# Side-chain changes in a minibinder against a transglutaminase-like protease

A phenylalanine on a loop of the target lies against the second and third helices of a 76-residue minibinder, in a site that mixes aromatic and acidic side chains. The target is a transglutaminase-like putative cysteine protease from Verrucomicrobiota.

Target sequence: MSTPQDGASLLPEWTEPLTLEVRHLTRFTYHDAVWDSFNEARLQPVTDTAQLCRRFFLHIDPAADVRDYPDFYSNCVHYFDVKRPHEQLSVEAVSHVQTHADSRGPVPEKNPPEGLKNPSIMENYFDFLHDSQFVSLEPEIWREAVDSLPGGVSDLWTDTLAVGGHVFSTFTYTPSATTVNTRPTEVVQLRKGVCQDFAHVMLGILRTLGIPARYVSGYFYNPDRKPDEIEASHAWVEVYLPGYGWKGFDPTHNRVPDTRYVKLAVGRDYADIRPLSGTFRGRGTREMTVEVRVRRLPEDAWE

Starting binder sequence: DDDDFLFRINPTDPDDPDNEEYERVPRHDPRHFPIFALFRQMKRHLKRMIRYGMSRRLIRRYRKKFLRIIRSVRRD

Computed backbone of the complex, before any changes:
């Protein structure tokens, strides 16, 4: 009786458009004052075929001038420095995003793996076919790939769903079992993790199978939570389907991302798209807290 | 201006000094942090592609993309 939810229950998909406000507050507290802190943030939602980032604004305390650039994967990177001594650094990203059904429509009915044999595809997606800091292609991951698809790759999308379902059903979501630095082979041994770990294991499986796959950071709106409840960031994967483009799957929820999902950034793994990264000068240790709040707004809330 | 950041990757020479530092980009200058980080990311990315035996054409294409990004940051 402990089978995955009949496979056919991957949906219900939420198709209703949403207007969402995301507040993402990161606070660093330093035991001794620090100076010359330099920071990069990847916190602006994308505008693509499934969402529109209507507003984005980054509030930094102590105040700092913010600039931006696109990174190698076209993520918007905001950067700023705080040169004067400070004992705290607060970074709050506020975004207003409209999500909607993917304007590309449904994935094609058939997605044969022969579409990946075009040499230009393999060259163009090199980064998403190989291991990275948090994506392993070692024997433990290869075993998961065989277990998830004992017949091998026959349809790129159907097989992605099967791989995601395997991760969903054979790993246990456990917030305290891992850290952001836990290696995917350790995750496989534990059979426990959070959305980051599920995504990294799934990426390893997909890349071992020769399917270009990338890490996605973002948020999940839970309509059952109160608007001011603290949430965590979310992570899932995308696979490249020749003739269609990148399509997402969430192994944590065993579902295709729908209008409840807000996409922020893409990369090889978590290390490419850390929400914040940087350096500072000073002797003290620091502590970091993160609070994410996602709430639904009326469509005309900012008119 | 594009050549001001002369970053060269020599995939077959582990002792190539261009694999060590970006002498023309100050390591500790806060105003150049994104440029320094981007050069470091490029160097490591291309070294890994070399280790995997990727073609020189693909490596040059990746290098050009990184340099384009670096130029856009420098204009600000």
């Amino acid at each position: 009786m402990s089978t995955p939810q009949d496979g056919a229950s991957l949906l219900p998909e939420w198709t209703e458009p949403l207007t969402l406000e995301v507040r993402h507050l990161t606070r660093f507290t330093y035991h001794d004052a620090v100076w010359d802190s330099f920071n990069e943030a990847r916190l602006q939602p994308v505008t693509d075929t499934a969402q529109l980032c209507r507003r984005f604004f980054l509030h930094i305390d102590p105040a700092a001038d913010v600039r931006d650039y696109p990174d190698f994967y076209s993520n918007c990177v905001h950067y700023f420095d705080v040169k004067r001594p400070h004992e705290q650094l607060s970074v709050e990203a506020v975004s207003h995003v409209q999500t909607h059904a993917d304007s590309r429509g449904p994935v094609p009915e058939k997605n044969p793996p022969e579409g990946l044999k075009n040499p230009s595809i393999m060259e163009n997606y090199f980064d998403f076919l190989h291991d990275s800091q948090f994506v392993s292609l070692e024997p433990e991951i290869w075993r998961e790939a065989v277990d998830s698809l004992p017949g091998g790759v026959s349809d790129l999308w159907t097989d992605t769903l099967a791989v995601g379902g395997h991760v969903f059903s054979t790993f246990t979501y456990t917030p305290s079992a891992t850290t952001v630095n836990t290696r995917p082979t350790e995750v496989v041994q534990l059979r426990k993790g959070v959305c980051q770990d599920f995504a990294h294991v799934m990426l390893g499986i997909l890349r071992t199978l020769g399917i270009p796959a990338r890490y996605v950071s973002g948020y999940f709106y839970n309509p059952d939570r109160k608007p001011d409840e603290i949430e965590a960031s979310h992570a899932w994967v995308e696979v490249y389907l020749p003739g269609y483009g990148w399509k997402g799957f969430d192994p944590t929820h065993n579902r295709v991302p729908d209008t409840r999902y807000v996409k922020l950034a893409v990369g090889r793994d978590y290390a490419d798209i850390r929400p914040l990264s940087g350096t500072f000068r000073g002797r003290g240790t620091r502590e970091m807290t993160v609070e994410v709040r996602v709430r639904r707004l009326p469509e005309d809330a900012w008119e | 201006d594009d050549d001001d950041f002369l970053f060269r990757i020599n995939p077959t020479d582990p002792d190539d000094p261009d694999n060590e530092e970006y002498e023309r980009v100050p390591r500790h200058d806060p105003r150049h942090f994104p440029i320094f980080a981007l050069f470091r990311q490029m160097k490591r990315h291309l070294k890994r592609m070399i280790r995997y035996g990727m073609s020189r054409r693909l490596i040059r294409r990746y290098r050009k993309k990184f340099l384009r990004i670096i130029r856009s940051v420098r204009r600000d």

That phenylalanine is target Phe72. Each candidate is compared with its parent, the best design at that point, beginning with the starting binder. All structures and binding effects are computed estimates that await experimental confirmation.

## The helices around target Phe72 and Asp127

The first candidate combines p.Tyr62Asn and p.Ile69Met in binder helix 3. In the parent, both residues rest against target Phe72, and Tyr62 also meets target Asp127. The predicted binding call for the pair is a large loss. The binder has no reliable placement, so new contacts cannot be assigned. Poorer enclosure of the target ring is a plausible cause, but the two changes cannot be separated.

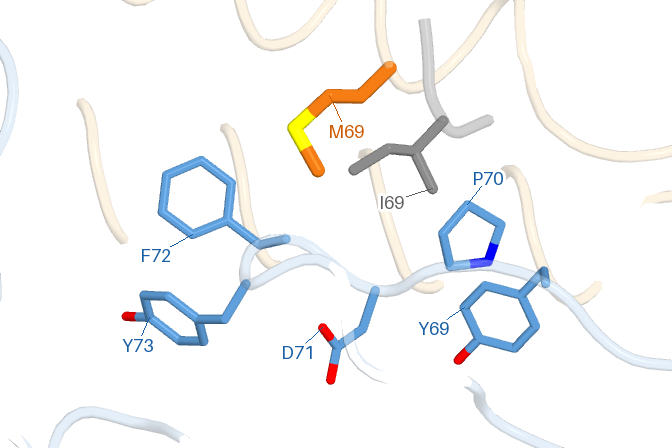
Binder p.Ile69Met near target Tyr69, Asp71 and Phe72, with the old side chain gray, the new one orange and target residues blue. These views use one predicted model apiece and draw its polar contacts as dashes; the text follows the consensus of the predictions, so the two can differ.

The change p.Tyr62Arg replaces the same binder ring, beside target Phe72 and Asp127, with a flexible cation. Computationally, this candidate binds less favorably than the parent. In a shifted pose, Arg62 still touches Phe72, forms a salt bridge with Asp127 and hydrogen-bonds to the backbone of target Glu123. Pairing charges apparently does not make up for losing a flat aromatic surface.

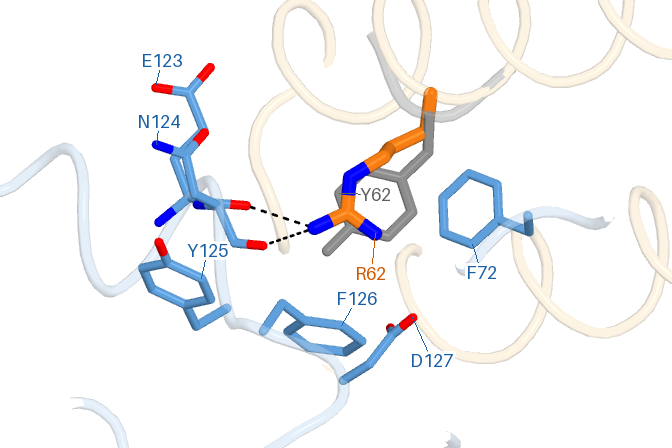
Binder p.Tyr62Arg with target Phe72, Glu123 and Asp127.

In binder helix 2, p.Tyr52Val removes a ring that lies against target Phe126 and His130 and hydrogen-bonds to target Asp131. Upon this change, the complex is predicted to form less readily. No dependable pose emerges. A short, branched valine probably cannot reach the target rings, and it is also less suited to a helix.

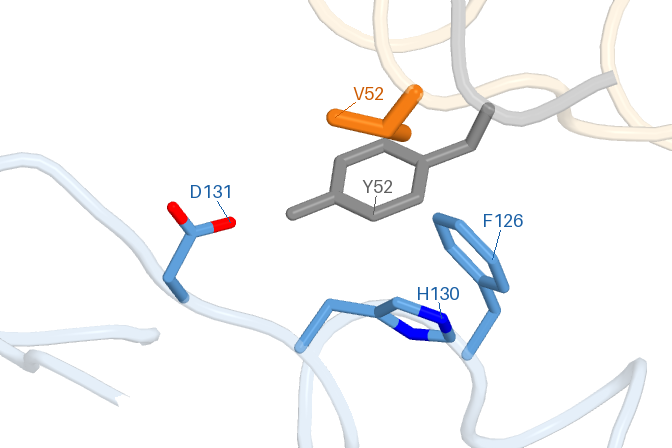
Binder p.Tyr52Val with target Phe126, His130 and Asp131.

On the same helix, p.His45Trp enlarges a residue that contacts target Phe72 and hydrogen-bonds to target Asp127. The computed call is a large loss of binding. The binder's position becomes uncertain, and the likely explanation is that the indole is too bulky to fit here while serving the aspartate as a hydrogen-bond partner.

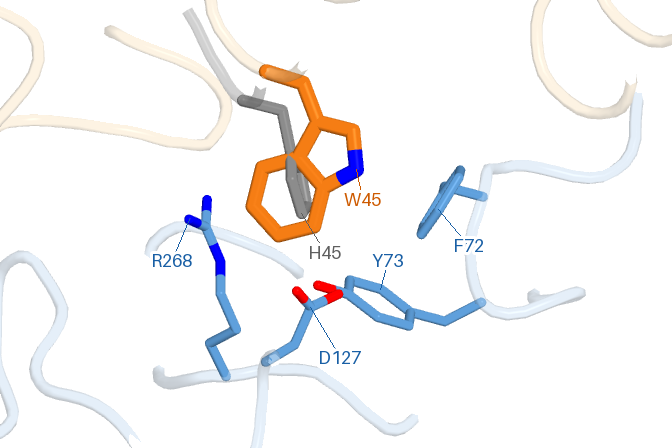
Binder p.His45Trp among target Phe72, Tyr73, Asp127 and Arg268.

The change p.Leu58Tyr puts a ring in binder helix 3 where leucine leans on target Glu123. In the calculation, the binder carrying it binds less well than the parent. Tyr58 keeps that contact and binder Met54 gains one with target Met122, but the pose moves and binder Arg57 loses its salt bridge to Glu123. The larger side chain may cost its neighbor a useful charge pair.

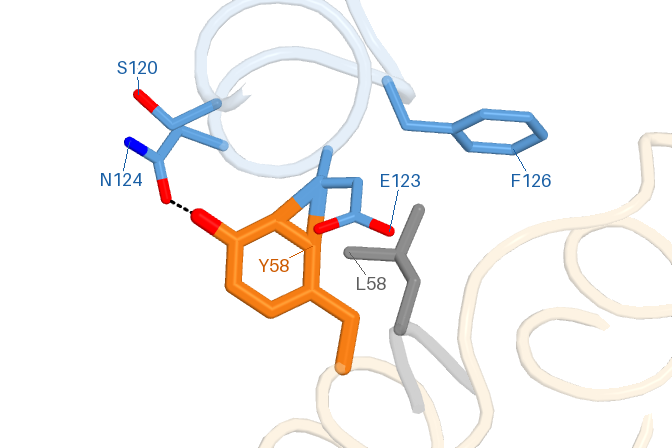
Binder p.Leu58Tyr near target Glu123, Asn124 and Phe126.

Farther along helix 3, p.Phe66Leu exchanges a binder ring touching target Phe72 for a smaller aliphatic group. With this change, the complex is expected to form less readily. Leu66 makes no lasting target contact. As the binder repositions, its Phe33 leaves target Glu40 and its Pro26 backbone gains a hydrogen bond to target Arg281. Hydrophobicity alone seems insufficient if the side chain falls short of Phe72.

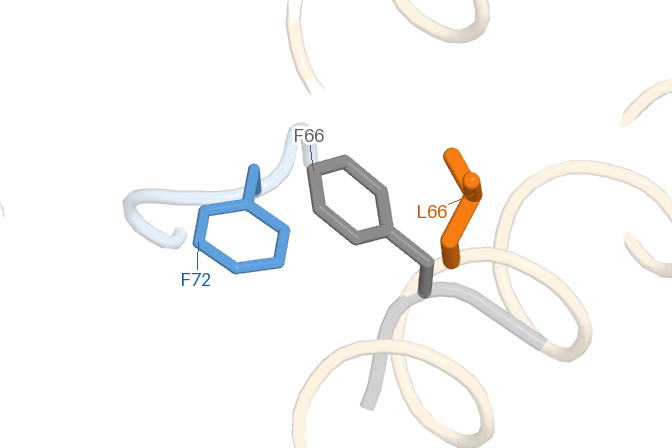
Binder p.Phe66Leu beside target Phe72.

The next candidate pairs p.Arg48Tyr with p.Phe66Leu. Binder Arg48, in helix 2, holds target Asp131 through a salt bridge and a hydrogen bond to its backbone, while binder Phe66 meets target Phe72. The predicted call is a large loss, and no trustworthy pose remains. The drop exceeds that for p.Phe66Leu alone, suggesting that a neutral tyrosine is a poor substitute for arginine opposite the aspartate.

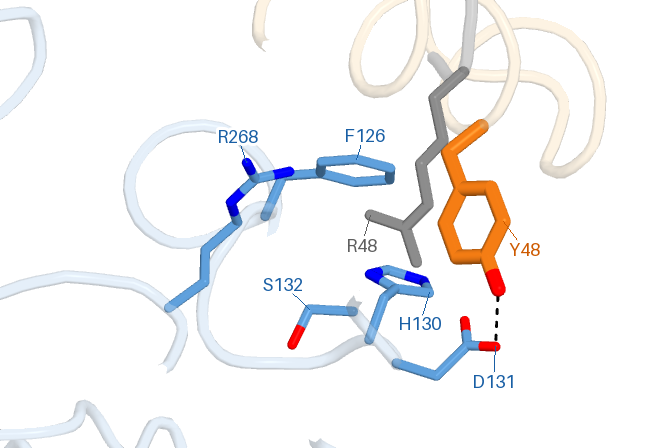
Binder p.Arg48Tyr near target His130, Asp131 and Ser132.

Together, p.Phe33Met and p.Phe66Met replace binder rings that contact target Phe38 and Glu40 from helix 2, and target Phe72 from helix 3. Computationally, this candidate binds far less favorably than the parent. Its docking is unresolved. Flexible methionines may pack less well than rigid rings, although neither change is tested alone.

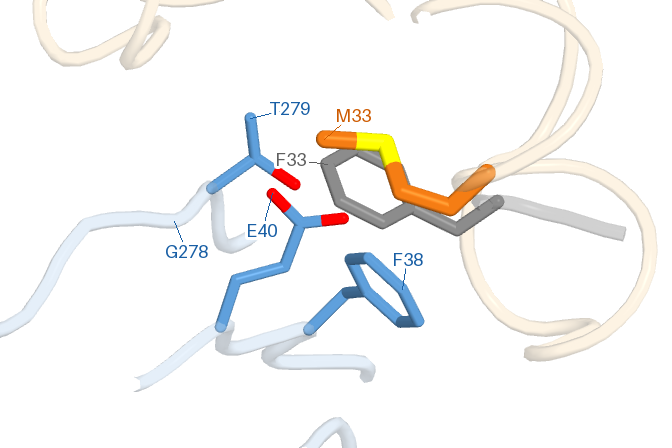
Binder p.Phe33Met with target Phe38, Glu40 and Thr279.

The change p.His45Gln puts an amide in place of the binder imidazole that touches target Phe72 and hydrogen-bonds to target Asp127. Upon this change, the complex is predicted to form more readily, and the candidate becomes the parent. In an adjusted pose, Gln45 hydrogen-bonds to both Asp127 and target Arg268. A flexible amide, able to donate and accept at once, plausibly suits this polar spot better than histidine or the bulkier tryptophan.

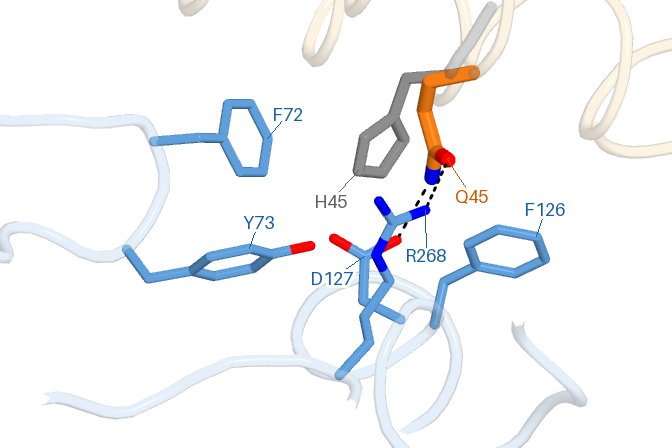
Binder p.His45Gln among target Phe72, Asp127 and Arg268.

## The binder's N-terminal region and helical contacts

The changes p.Pro14Phe and p.Lys65Tyr come together. In the new parent, binder loop residue Pro14 touches target Thr289, and Lys65 in helix 3 lies along target Phe72 and hydrogen-bonds to its backbone. The modelled binding call is a large loss. With no credible pose, the cause is open: losing either the proline's conformational restraint or the lysine's hydrogen bond could contribute.

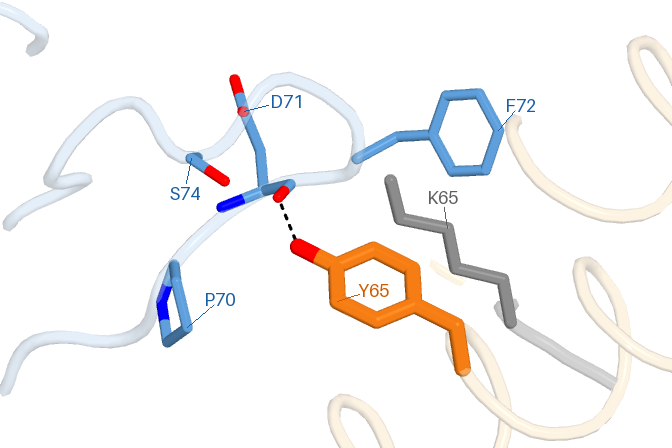
Binder p.Lys65Tyr near target Pro70, Asp71 and Phe72.

Another candidate carries p.Asp18Trp and p.Phe66Asp. Binder Asp18, in helix 1, hydrogen-bonds through its backbone to target Asn181, and binder Phe66 contacts target Phe72. Computed binding is far less favorable than the parent's, and the binder cannot be placed with confidence. A carboxylate is probably ill suited to the face of Phe72 in an already acidic site, though the tryptophan may share responsibility.

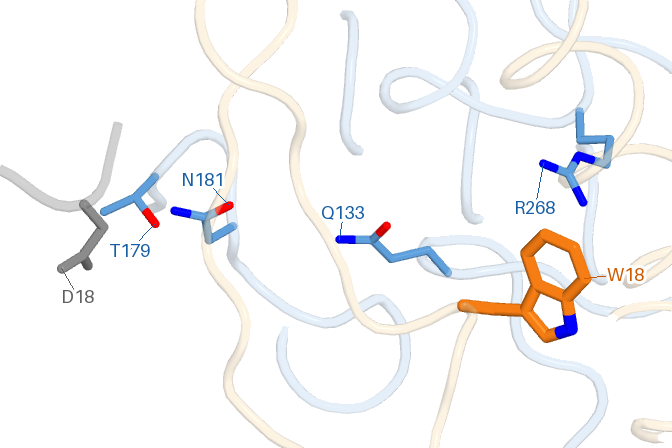
Binder p.Asp18Trp, laid onto the parent's pose, near target Gln133, Thr179, Asn181 and Arg268.

The change p.Leu6Pro alters a binder loop residue with no persistent target contact. With proline there, the complex is predicted to form about as readily, so the parent is retained. Pro6 is likewise unengaged. The pose shifts, bringing binder Tyr22 against target Leu276 and binder Arg24 against target Arg283, with a hydrogen bond to its backbone. These added contacts bring no evident benefit.

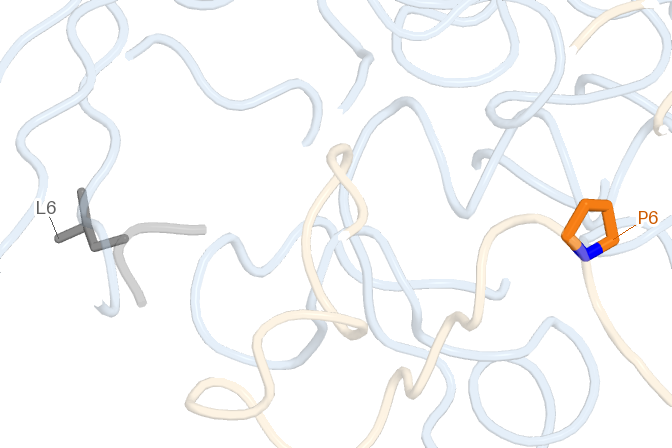
Binder p.Leu6Pro, with the parent laid onto the new pose and no target residue near enough to draw.

The pair p.Tyr22His and p.Pro34Asp alters a binder loop tyrosine resting on target Phe28 and a helix 2 proline nestled against target Tyr69 and Tyr79. The predicted call is a large loss of binding. No reliable arrangement is found. Placing a charge against the target tyrosines could be costly, as could shrinking the loop ring, and this candidate does not distinguish the two.

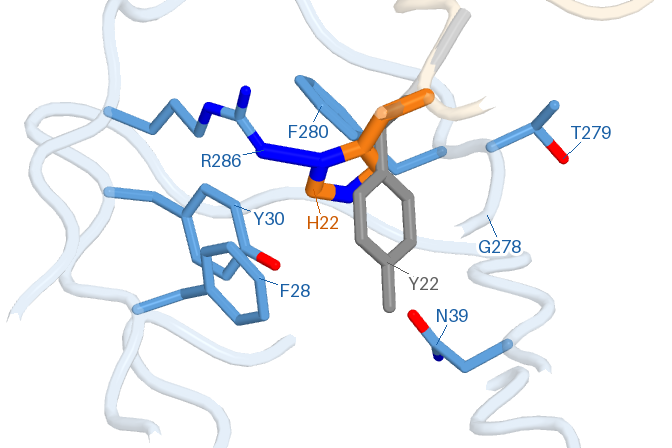
Binder p.Tyr22His among target Phe28, Asn39, Phe280 and Arg286.

## The aromatic surface around target Tyr69, Phe72 and Phe126

In binder helix 3, p.Phe66Trp enlarges the ring facing target Phe72, while p.Ser72Tyr replaces a serine with no stable target contact. Computationally, this candidate binds far more favorably than the parent, and both changes are carried forward. Trp66 stays against target Phe72, and binder Tyr72 reaches target Tyr69 and Pro70. In the shifted pose, binder Gln45 gains contact with target Phe72 but gives up target Arg268, and binder Tyr62 trades contact with target Asp127 for a hydrogen bond to the backbone of target Glu123. Broader aromatic coverage is the likely advantage, but neither change can be credited alone.

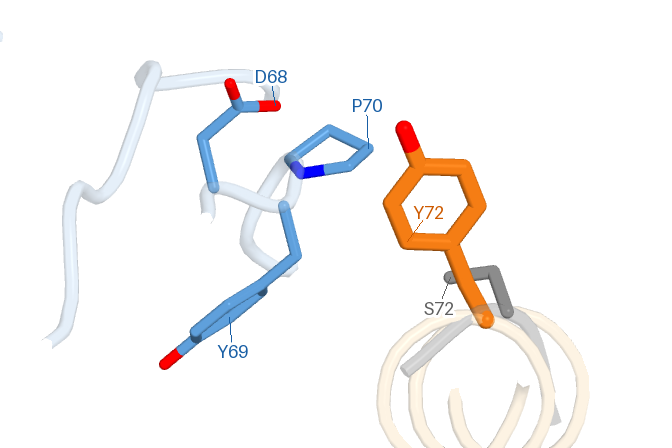
Binder p.Ser72Tyr with target Asp68, Tyr69 and Pro70.

The change p.Gln45Gly removes the binder side chain that now touches target Phe72 and hydrogen-bonds to target Asp127. Upon this change, the modelled complex forms far less readily. Gly45 holds no steady contact and the binder moves, separating its Glu21, Pro34 and Tyr62 from their respective interactions with target Arg274, Tyr69 and Glu123. The glutamine may help set the alignment of the whole interface, and glycine may also loosen helix 2.

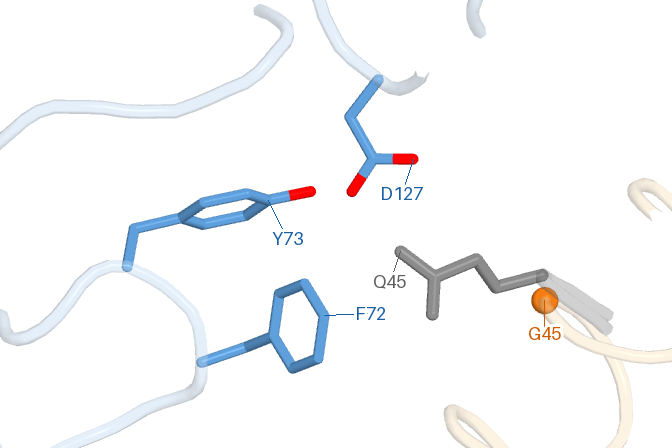
Binder p.Gln45Gly near target Phe72, Tyr73 and Asp127.

With p.Tyr52His, a smaller ring replaces the binder tyrosine against target Phe126 and His130. The predicted binding call is essentially no change, and the parent stays. His52 keeps both contacts, and the tyrosine in this parent already lacks its earlier hydrogen bond to target Asp131. Taken with the valine result, this suggests that a ring matters more here than a hydroxyl.

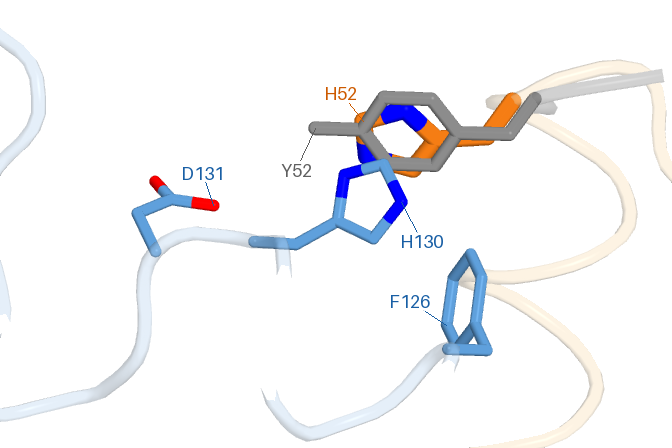
Binder p.Tyr52His with target Phe126, His130 and Asp131.

## The backbone pairing at target Gly278 and Phe280

The change p.Glu23Asp shortens a binder loop residue whose backbone hydrogen-bonds to the backbones of target Gly278 and Phe280. In the calculation, the candidate binds comparably to the parent and is not carried forward. The pose shifts and Asp23 has no lasting contact. Binder Glu21 loses its packing and salt bridge with target Arg274, and binder Tyr22 leaves target Phe28. The contacts do not explain why these losses are tolerated.

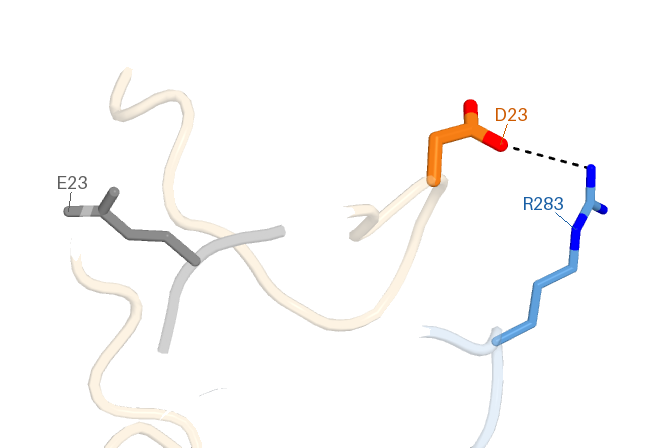
Binder p.Glu23Asp near target Arg283, with the parent laid onto the new pose.

## The whole interface

The best design carries p.His45Gln, p.Phe66Trp and p.Ser72Tyr. It is predicted to bind far better than the starting binder, and its interface is modelled with confidence.

Final binder sequence: DDDDFLFRINPTDPDDPDNEEYERVPRHDPRHFPIFALFRQMKRQLKRMIRYGMSRRLIRRYRKKWLRIIRYVRRD

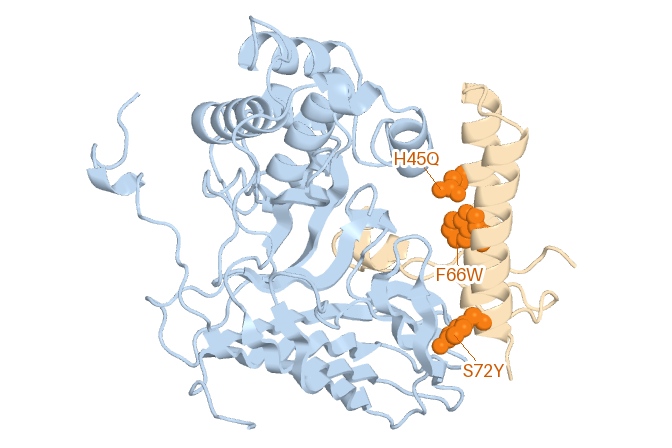
The final complex, with the target pale blue, the binder pale orange and the side chains that differ from the start as orange spheres.

The predictions favor a binder that surrounds target Phe72 with broad side chains and extends that cover to target Tyr69 and Pro70. On the binder, this means tyrosine at position 62 and the combination of Trp66 and Tyr72, alongside Lys65 and Ile69. Position 45 does best with a medium-sized polar side chain, glutamine, that can hydrogen-bond to target Asp127. Position 52 prefers a ring, tyrosine or histidine, against target Phe126 and His130.

Toward the edges, the favored design keeps binder Arg48 and Arg57 opposite target Asp131 and Glu123, with leucine at position 58. Binder Tyr22, Phe33 and Pro34 cover further target aromatics, although their individual contributions are not isolated. Binder positions 6 and 23 tolerate the changes tried.

The predictions disfavor replacing the binder rings at 52, 62 or 66 with the nonaromatic residues tested, adding bulk at 58, or putting either tryptophan or glycine at 45. A new salt bridge or hydrogen bond does not by itself improve predicted binding, which appears to depend more on a close fit around the target's rings.